Interviewer: An arginine on a target helix, between an asparagine and a serine, stands out at this site on YerC/YecD, a bacterial TrpR-like protein.

The target sequence is: MNQKLKDEATDRLFEAILSLRSVDEAYAFFEDLCTVAELKSMAQRLHVAIMLRQGSTYTDICQTTGVSTATISRVNRSLEYGADGYKLALERLQSGGHIQLAGHTGKDPLTNENH

The starting minibinder is: SNPWALSPAEEAKLKEYMAFLKENPEYGGDLMELLMDLMEDYMEDLEEAEEEEDPEEAKEAVARKQKEMLMDTLKTFFAKARELVEAKKQQ

A model of the two together, with the target as the first chain:
Amino acid sequence: MNQKLKDEATDRLFEAILSLRSVDEAYAFFEDLCTVAELKSMAQRLHVAIMLRQGSTYTDICQTTGVSTATISRVNRSLEYGADGYKLALERLQSGGHIQLAGHTGKDPLTNENH
Amino acid sequence: SNPWALSPAEEAKLKEYMAFLKENPEYGGDLMELLMDLMEDYMEDLEEAEEEEDPEEAKEAVARKQKEMLMDTLKTFFAKARELVEAKKQQ
Repeated sequence: MNQKLKDEATDRLFEAILSLRSVDEAYAFFEDLCTVAELKSMAQRLHVAIMLRQGSTYTDICQTTGVSTATISRVNRSLEYGADGYKLALERLQSGGHIQLAGHTGKDPLTNENH
Repeated sequence: SNPWALSPAEEAKLKEYMAFLKENPEYGGDLMELLMDLMEDYMEDLEEAEEEEDPEEAKEAVARKQKEMLMDTLKTFFAKARELVEAKKQQ
């Protein structure tokens, strides 16, 4: 965890995010909080992360999303060396049926399950 | 002991990357952006290391991790760029 991000205001932001109950509520909150460009940039980075975990080639990612080589490399770096935030979120999206990750079910560690 | 010391294999890879950029200069701007992001992360990690019980040991560990991340990031960037160049040749 990045110690420079840790403070009361940042904790409060994450508590507000965790209080959201639906995609509709998330749209409302993030439309108030962010510019359209900021939100689209975040969504684009998540899309790249999903495609990387699905095993897509860099060419396919570029054609589908329009991102630069720098963006793909940043997202890949976060997947490899980050705080595991992408990995956690993608596993939960897959478990919820929102995405399907390529061929990893036989080799993936146990999904994050509380059951 | 020098966390930035390069092996012969690492030197050879850096030479390959530089040669690629000379032949494909359009990737230079993207690479510069990526390296600036890595430098910002490195400087933040060094600041955190000053707060440790043994700051010099912590800084050395940060530098070693940073070098590994840099080499892997370069590998990913150039693998991506090489893939795109090859795709253009196949069109």

What kind of evidence do we have?

Designer: Every structure and binding effect here is computed, and none is measured. Substitutions are always in the binder, and each design is compared with the parent, the best so far. The starting parent has no reliable pose, so its contacts are unknown.

Interviewer: What does E83L, in binder helix 3, do?

Designer: It is predicted to impair binding. Trading the acid for leucine leaves the pose uncertain, so no contact explains why.

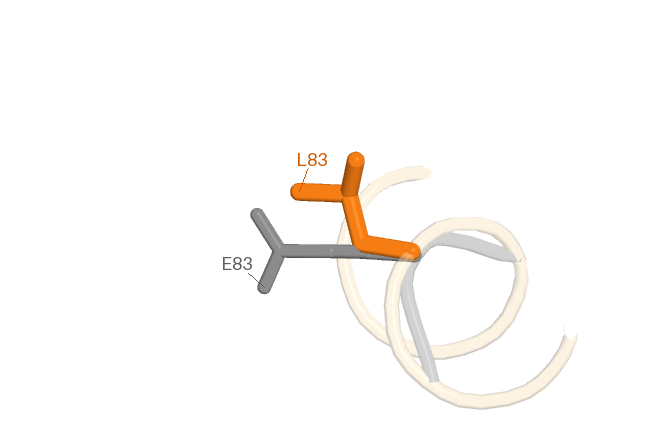
E83L with the old binder overlaid on the new pose, old side chain gray and new orange; target residues, blue in close-ups, are too distant to draw. The close-ups each come from a single predicted structure, whose polar contacts are dashed; the description keeps to bonds found in a majority of the models.

Interviewer: And F77S, replacing a ring in the same helix with a small polar group?

Designer: That is predicted to be damaging. Again, there is no dependable pose to interpret.

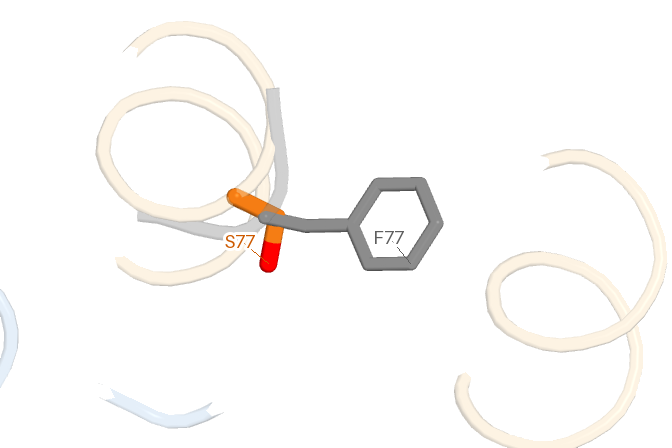
F77S with the old binder overlaid on the new pose and no target residue nearby.

Interviewer: E33W swaps an acid for a large aromatic in helix 2. What follows?

Designer: The substitution is predicted to impair binding, and the binder's placement stays unresolved.

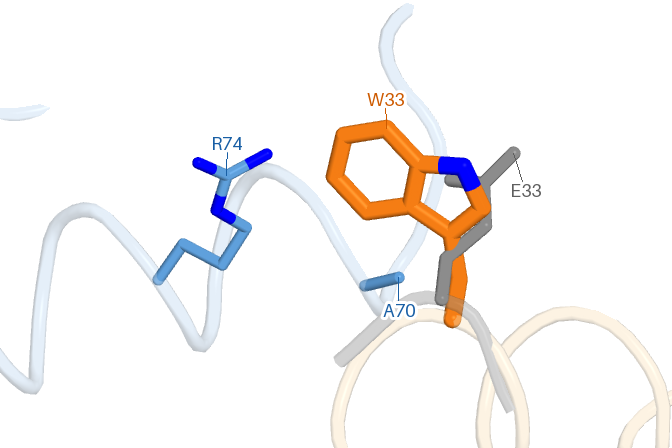
E33W with target Ala70 and Arg74.

Interviewer: How about D37N/D41S/L84R, neutralizing two helix 2 acids and adding a positive charge to helix 3?

Designer: Together they are predicted to be damaging. Without a trustworthy pose, the cause remains open.

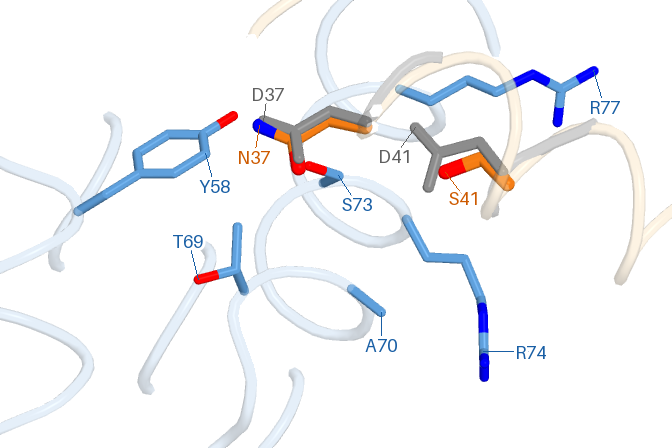
D37N/D41S, old binder overlaid on the new pose, with target residues including Arg74 and Arg77.

Interviewer: What about D30Y/T73D/K80A, spanning helices 2 and 3?

Designer: This design is predicted to improve binding and becomes the parent. A credible pose appears, with binder Tyr30 against target Ser68 and binder Ala80 against target Tyr58 and Thr69. Binder Asp73 packs and forms a salt bridge with target Arg77, while its backbone hydrogen-bonds to target Ser73. Charge pairing and removal of a long lysine may both help, but neither is tested alone.

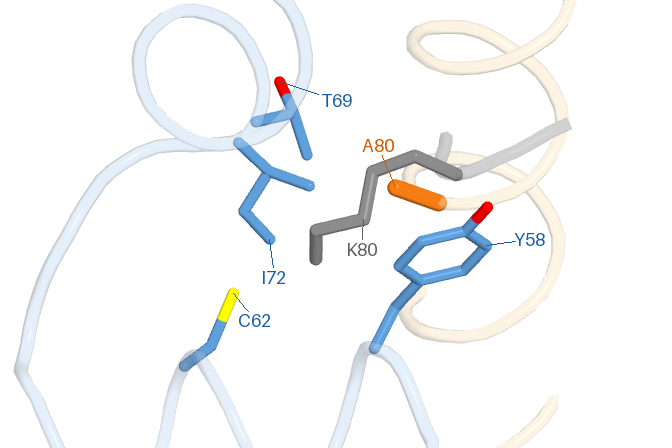
K80A with target Tyr58, Cys62, Thr69 and Ile72.

Interviewer: Binder Phe77 now rests on target Thr69 and Ala70. What happens with F77D?

Designer: It is predicted to impair binding severely, and the pose becomes unreliable. Those small target side chains probably need a nonpolar cover, whereas aspartate is short and costly to bury.

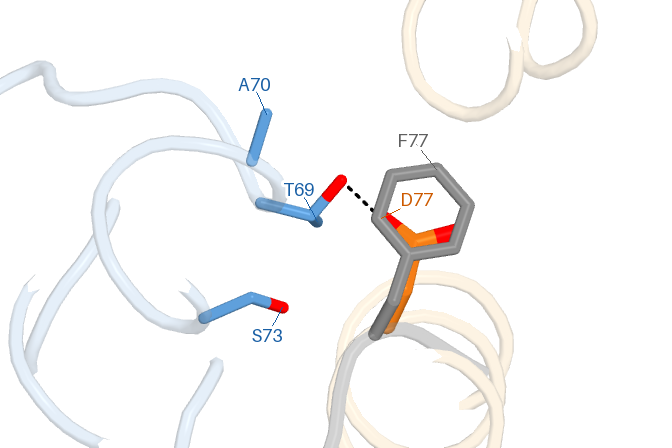
F77D with target Thr69, Ala70 and Ser73.

Interviewer: E47H/F77Y/E83L changes that ring too. Binder Glu47 grazes target Lys4, while binder Glu83 packs on target Tyr58 and hydrogen-bonds to Thr59 and the backbone of both. The result?

Designer: The combination is predicted to be very damaging, leaving no convincing pose. Leucine's side chain cannot make those hydrogen bonds, and tyrosine may bury a hydroxyl. Either could contribute.

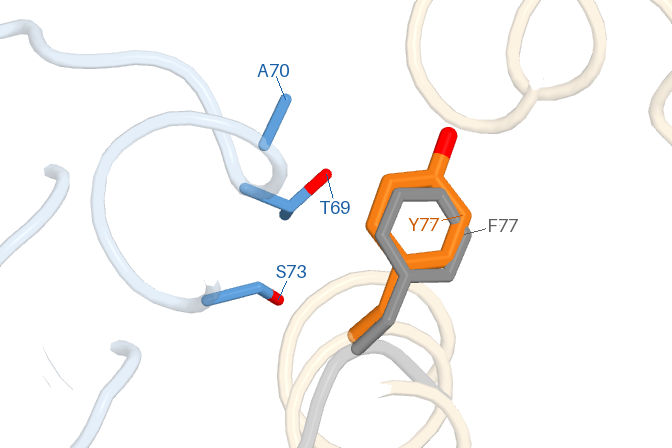
F77Y with target Thr69, Ala70 and Ser73.

Interviewer: And D54N/D73S/A80I? Binder Asp54 sits in a loop without steady target contact, Asp73 pairs with target Arg77, and binder Ala80 meets target Tyr58 and Thr69.

Designer: These are predicted to impair binding. Binder Ser73 keeps the backbone hydrogen bond but loses target Arg77. Binder Ile80 additionally reaches target Ile72, and binder Asn54 stays clear. The missing salt bridge may outweigh the extra packing, or isoleucine may crowd the site.

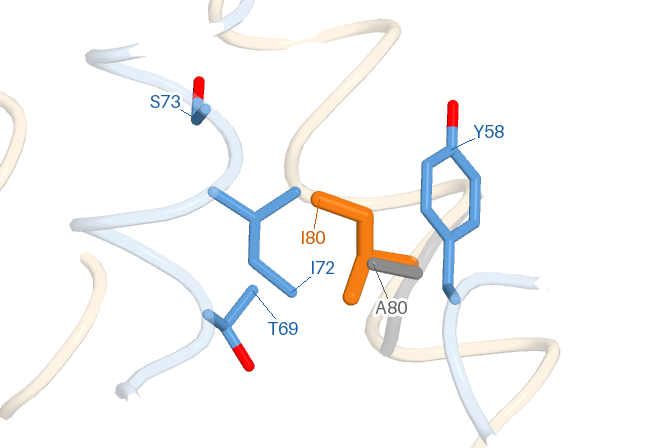
A80I with target Tyr58, Thr69, Ile72 and Ser73.

Interviewer: D37Q/D72V/E83N replaces three binder acids. Asp37 forms a salt bridge with target Arg74, binder Asp72 hydrogen-bonds to target Tyr81, and binder Glu83 holds target Tyr58 and Thr59. How does it fare?

Designer: It is predicted to be highly damaging, and no firm pose survives. Glutamine lacks the charge, valine cannot hydrogen-bond through its side chain, and asparagine may be too short.

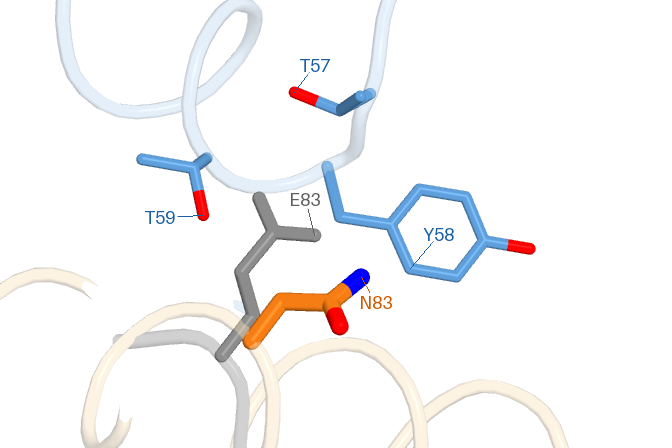
E83N with target Thr57, Tyr58 and Thr59.

Interviewer: Consider Y30E/T76V/A79I. Binder Tyr30 lies on target Ser68, and binder Ala79 brushes target Tyr58. Binder Thr76 packs against target Ser73 and Asn76, hydrogen-bonding to the latter.

Designer: That set is predicted to impair binding greatly, and the pose turns uncertain. Valine keeps threonine's shape without its hydroxyl, so the lost bond to target Asn76 is one suspect.

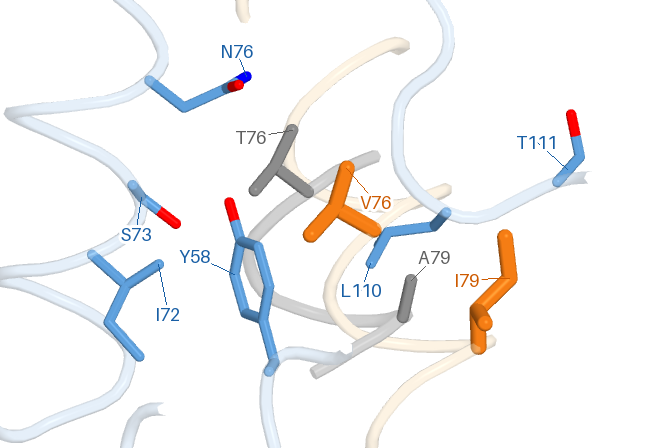
T76V/A79I with target residues including Tyr58, Ser73 and Asn76.

Interviewer: What of W4F/R64K/D72F? Binder Trp4, in a loop, and Arg64, in helix 3, have no lasting target contacts, while Asp72 bonds to target Tyr81.

Designer: The design is predicted to be advantageous and takes over as parent. Binder Phe72 spreads across target Asn76, Arg77, Glu80 and Tyr81, while the other two remain uninvolved. A ring covering that surface plausibly offers more than one exposed hydrogen bond, though the substitution isn't isolated.

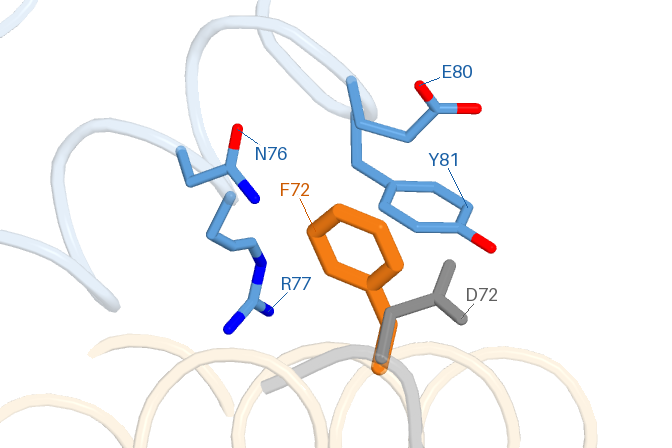
D72F with target Asn76, Arg77, Glu80 and Tyr81.

Interviewer: Then Y30E/F72D/A79I alters that ring, along with the binder residues beside target Ser68 and Tyr58. What is expected?

Designer: It is predicted to impair binding. Binder Glu30 keeps target Ser68 and adds hydrogen bonds to Thr69, and binder Ile79 packs on target Tyr58. However, binder Asp72 reaches only target Tyr81, so lost coverage may dominate. Because the pose survives Y30E/A79I here, T76V looks more suspect in the earlier design, although the backgrounds differ.

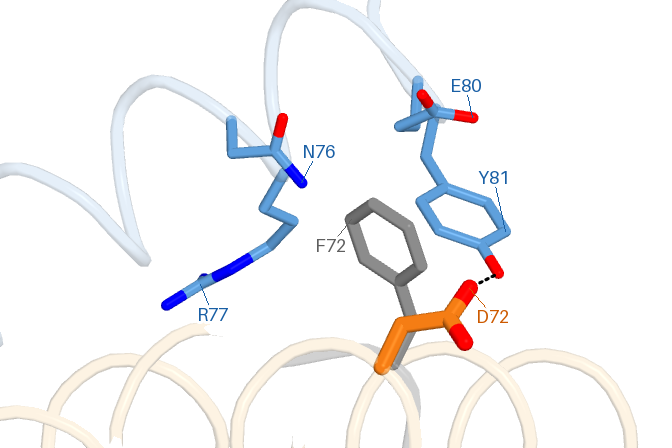
F72D with target Asn76, Arg77, Glu80 and Tyr81.

Interviewer: Binder Val85, in helix 3, makes no steady target contact. What does V85T do?

Designer: It is predicted to improve binding and is carried forward. Threonine also stays off the target, so contacts don't explain the gain.

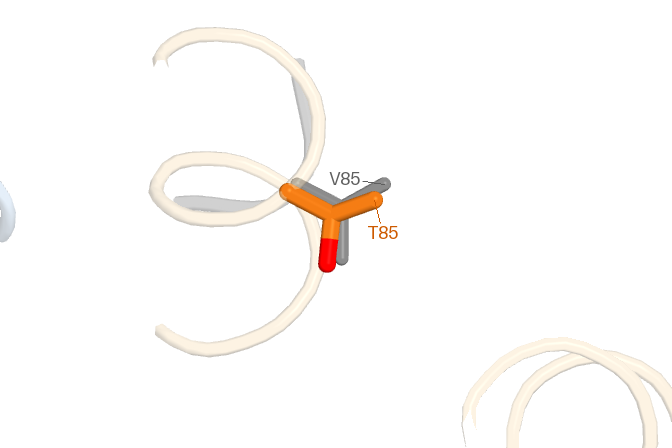
V85T, with no target residue close enough to draw.

Interviewer: And D37E/F77A/A80G? Binder Asp37 packs and pairs with target Arg74, binder Phe77 covers target Thr69 and Ala70, and binder Ala80 touches target Tyr58 and Thr69.

Designer: This is predicted to be severely damaging, with no reliable placement. Glutamate preserves the charge but changes its reach. The other substitutions strip away packing surface around target Thr69, and glycine may also loosen the helix.

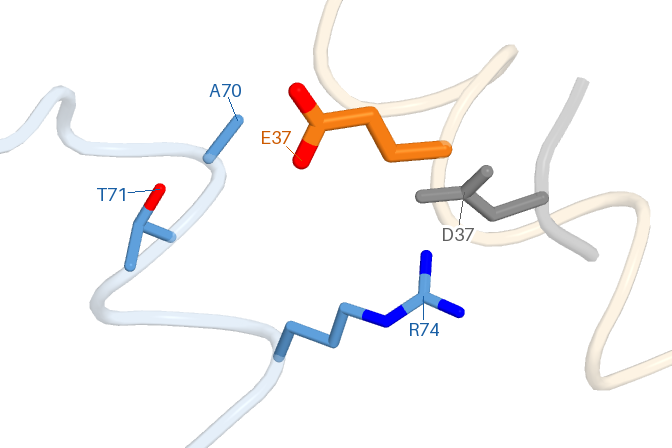
D37E with target Ala70, Thr71 and Arg74.

Interviewer: Binder Ala87 only skims target Thr59. How does A87M compare?

Designer: It is predicted to leave binding essentially unchanged, so the parent stays. Methionine does pack on target Thr59. Elsewhere, binder Glu33 leaves target Ala70 and replaces binder Asp41 in a salt bridge with target Arg74. Extra contact at this edge apparently adds little.

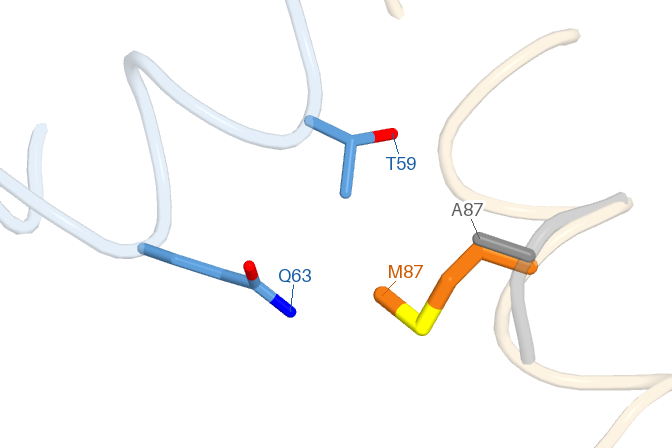
A87M with target Thr59 and Gln63.

Interviewer: K22A/Q66Y/K75A changes one residue in helix 1 and two in helix 3, none in steady contact with the target. What happens?

Designer: They are predicted to be advantageous, giving a new parent. None of the replacements engages the target. Binder Glu33 and Asp41 shift as they do with A87M, and binder Glu68 loses a hydrogen bond to target Tyr81, which hardly explains a gain. Removing two lysines might suit the target's arginines, or alanine might steady the helices.

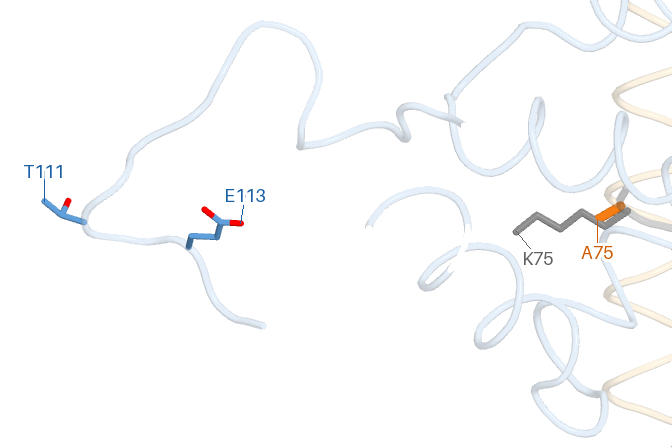
K75A with target Thr111 and Glu113.

Interviewer: What about L38I/F77L/L84M? Binder Leu38 lies against target Arg77, binder Phe77 against target Thr69 and Ala70, and binder Leu84 against target Thr59 and Cys62.

Designer: Though all stay hydrophobic, they are predicted to impair binding sharply. Binder Ile38 scarcely reaches target Arg77, and binder Leu77 loses target Ala70. New packing appears, with binder Met84, Tyr30 and Glu44 meeting target Thr69, Ala70 and Lys4, respectively. It evidently doesn't compensate, suggesting that shape matters as well as hydrophobicity.

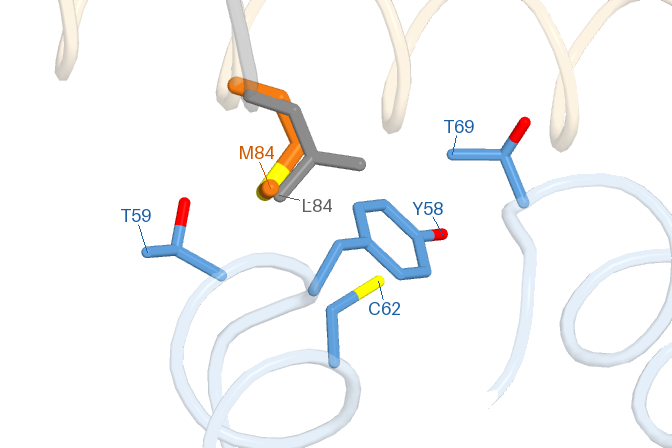
L84M with target Tyr58, Thr59, Cys62 and Thr69.

Interviewer: And E68D/A80N/L84D? Binder Glu68 just brushes target Tyr81, while binder Ala80 and Leu84 cover target Tyr58, Thr59, Cys62 and Thr69.

Designer: That design is predicted to be very damaging, and its pose is unresolved. Asparagine and aspartate probably give up water on entering this patch without finding suitable partners.

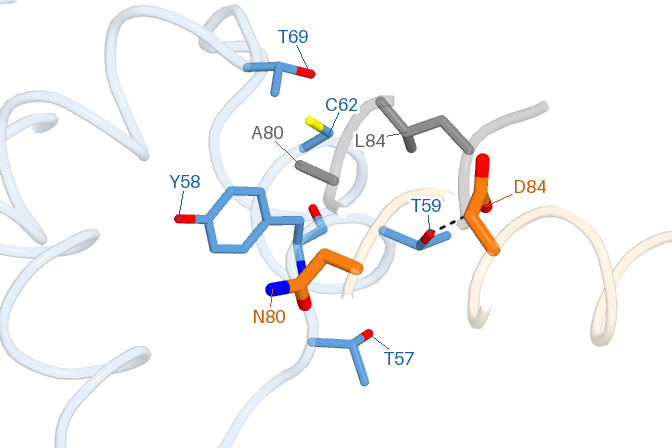
A80N/L84D with target Thr57, Tyr58, Thr59, Cys62 and Thr69.

Interviewer: How does E48Q/F72Y/L84Y fare? Binder Glu48 grazes target Asn2, binder Phe72 covers the patch by target Tyr81, and binder Leu84 meets target Thr59 and Cys62.

Designer: It is predicted to impair binding substantially. Binder Gln48 packs on target Gln3 and Lys4, and binder Tyr72 keeps phenylalanine's partners. Binder Tyr84 leaves target Thr59, retains Cys62, reaches Tyr58, Thr69 and Ile72, and hydrogen-bonds to Val67's backbone.

Nearby, binder Ala80 gains target Ile72. Binder Thr76 loses its packing on target Tyr58 and Ile72, and its hydrogen bond moves from target Asn76 to Ser73. The bulky ring at binder position 84 may be pushing helix 3 out of place.

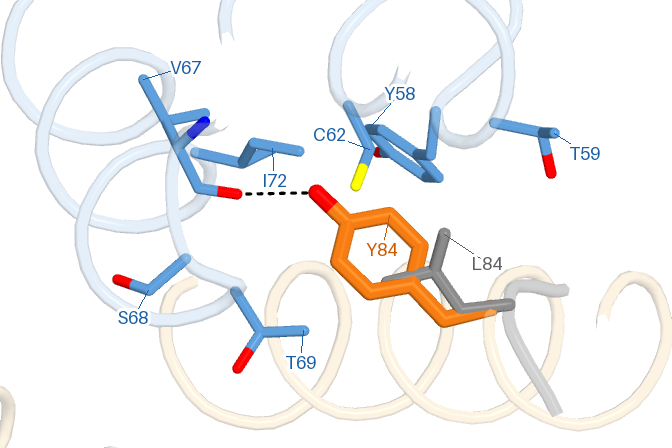
L84Y with target residues including Tyr58, Cys62, Val67 and Ile72.

Interviewer: Which design is best overall?

Designer: The parent carrying W4F/K22A/D30Y/R64K/Q66Y/D72F/T73D/K75A/K80A/V85T. It is predicted to improve binding greatly over the start, with a confidently modelled interface.

Its sequence is: SNPFALSPAEEAKLKEYMAFLAENPEYGGYLMELLMDLMEDYMEDLEEAEEEEDPEEAKEAVAKKYKEMLMFDLATFFAAARELTEAKKQQ

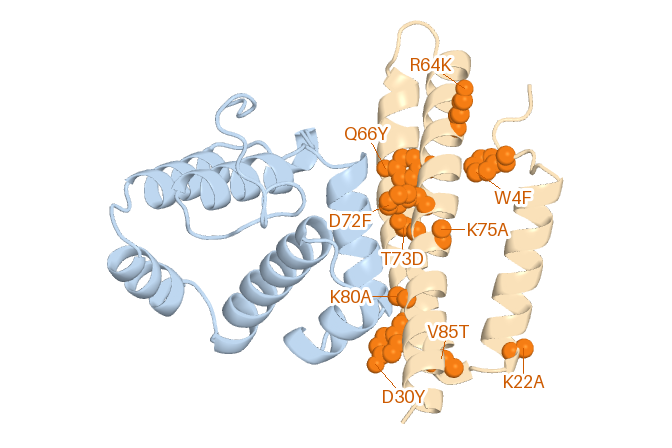
The final complex, target pale blue and binder pale orange, with side chains that differ from the start as orange spheres.

Interviewer: What does this target want from a binder?

Designer: The predictions favor acids facing its arginines: binder Glu33 and Asp37 at target Arg74, and binder Asp41 and Asp73 at target Arg77. Binder Leu34, Leu38 and Met69 pack against those same arginines, while binder Glu47 pairs with target Lys4.

They also favor well-fitted nonpolar side chains, mainly along helix 3. Binder Phe72 covers the patch by target Tyr81, and binder Phe77 covers target Thr69 and Ala70. Small Ala80 and medium-sized Leu84 on the binder fit the target surface of Tyr58, Thr59, Cys62 and Thr69. Binder Thr76 supplies a hydroxyl for target Asn76, and binder Glu83 reaches the target backbone at Tyr58 and Thr59.

The predictions argue against neutralizing the interface acids, shrinking either of those phenylalanines, or putting polar or bulkier groups at binder positions 80 and 84. The clearest single warning is aspartate at binder position 77, while most other preferences are inferred from combined substitutions.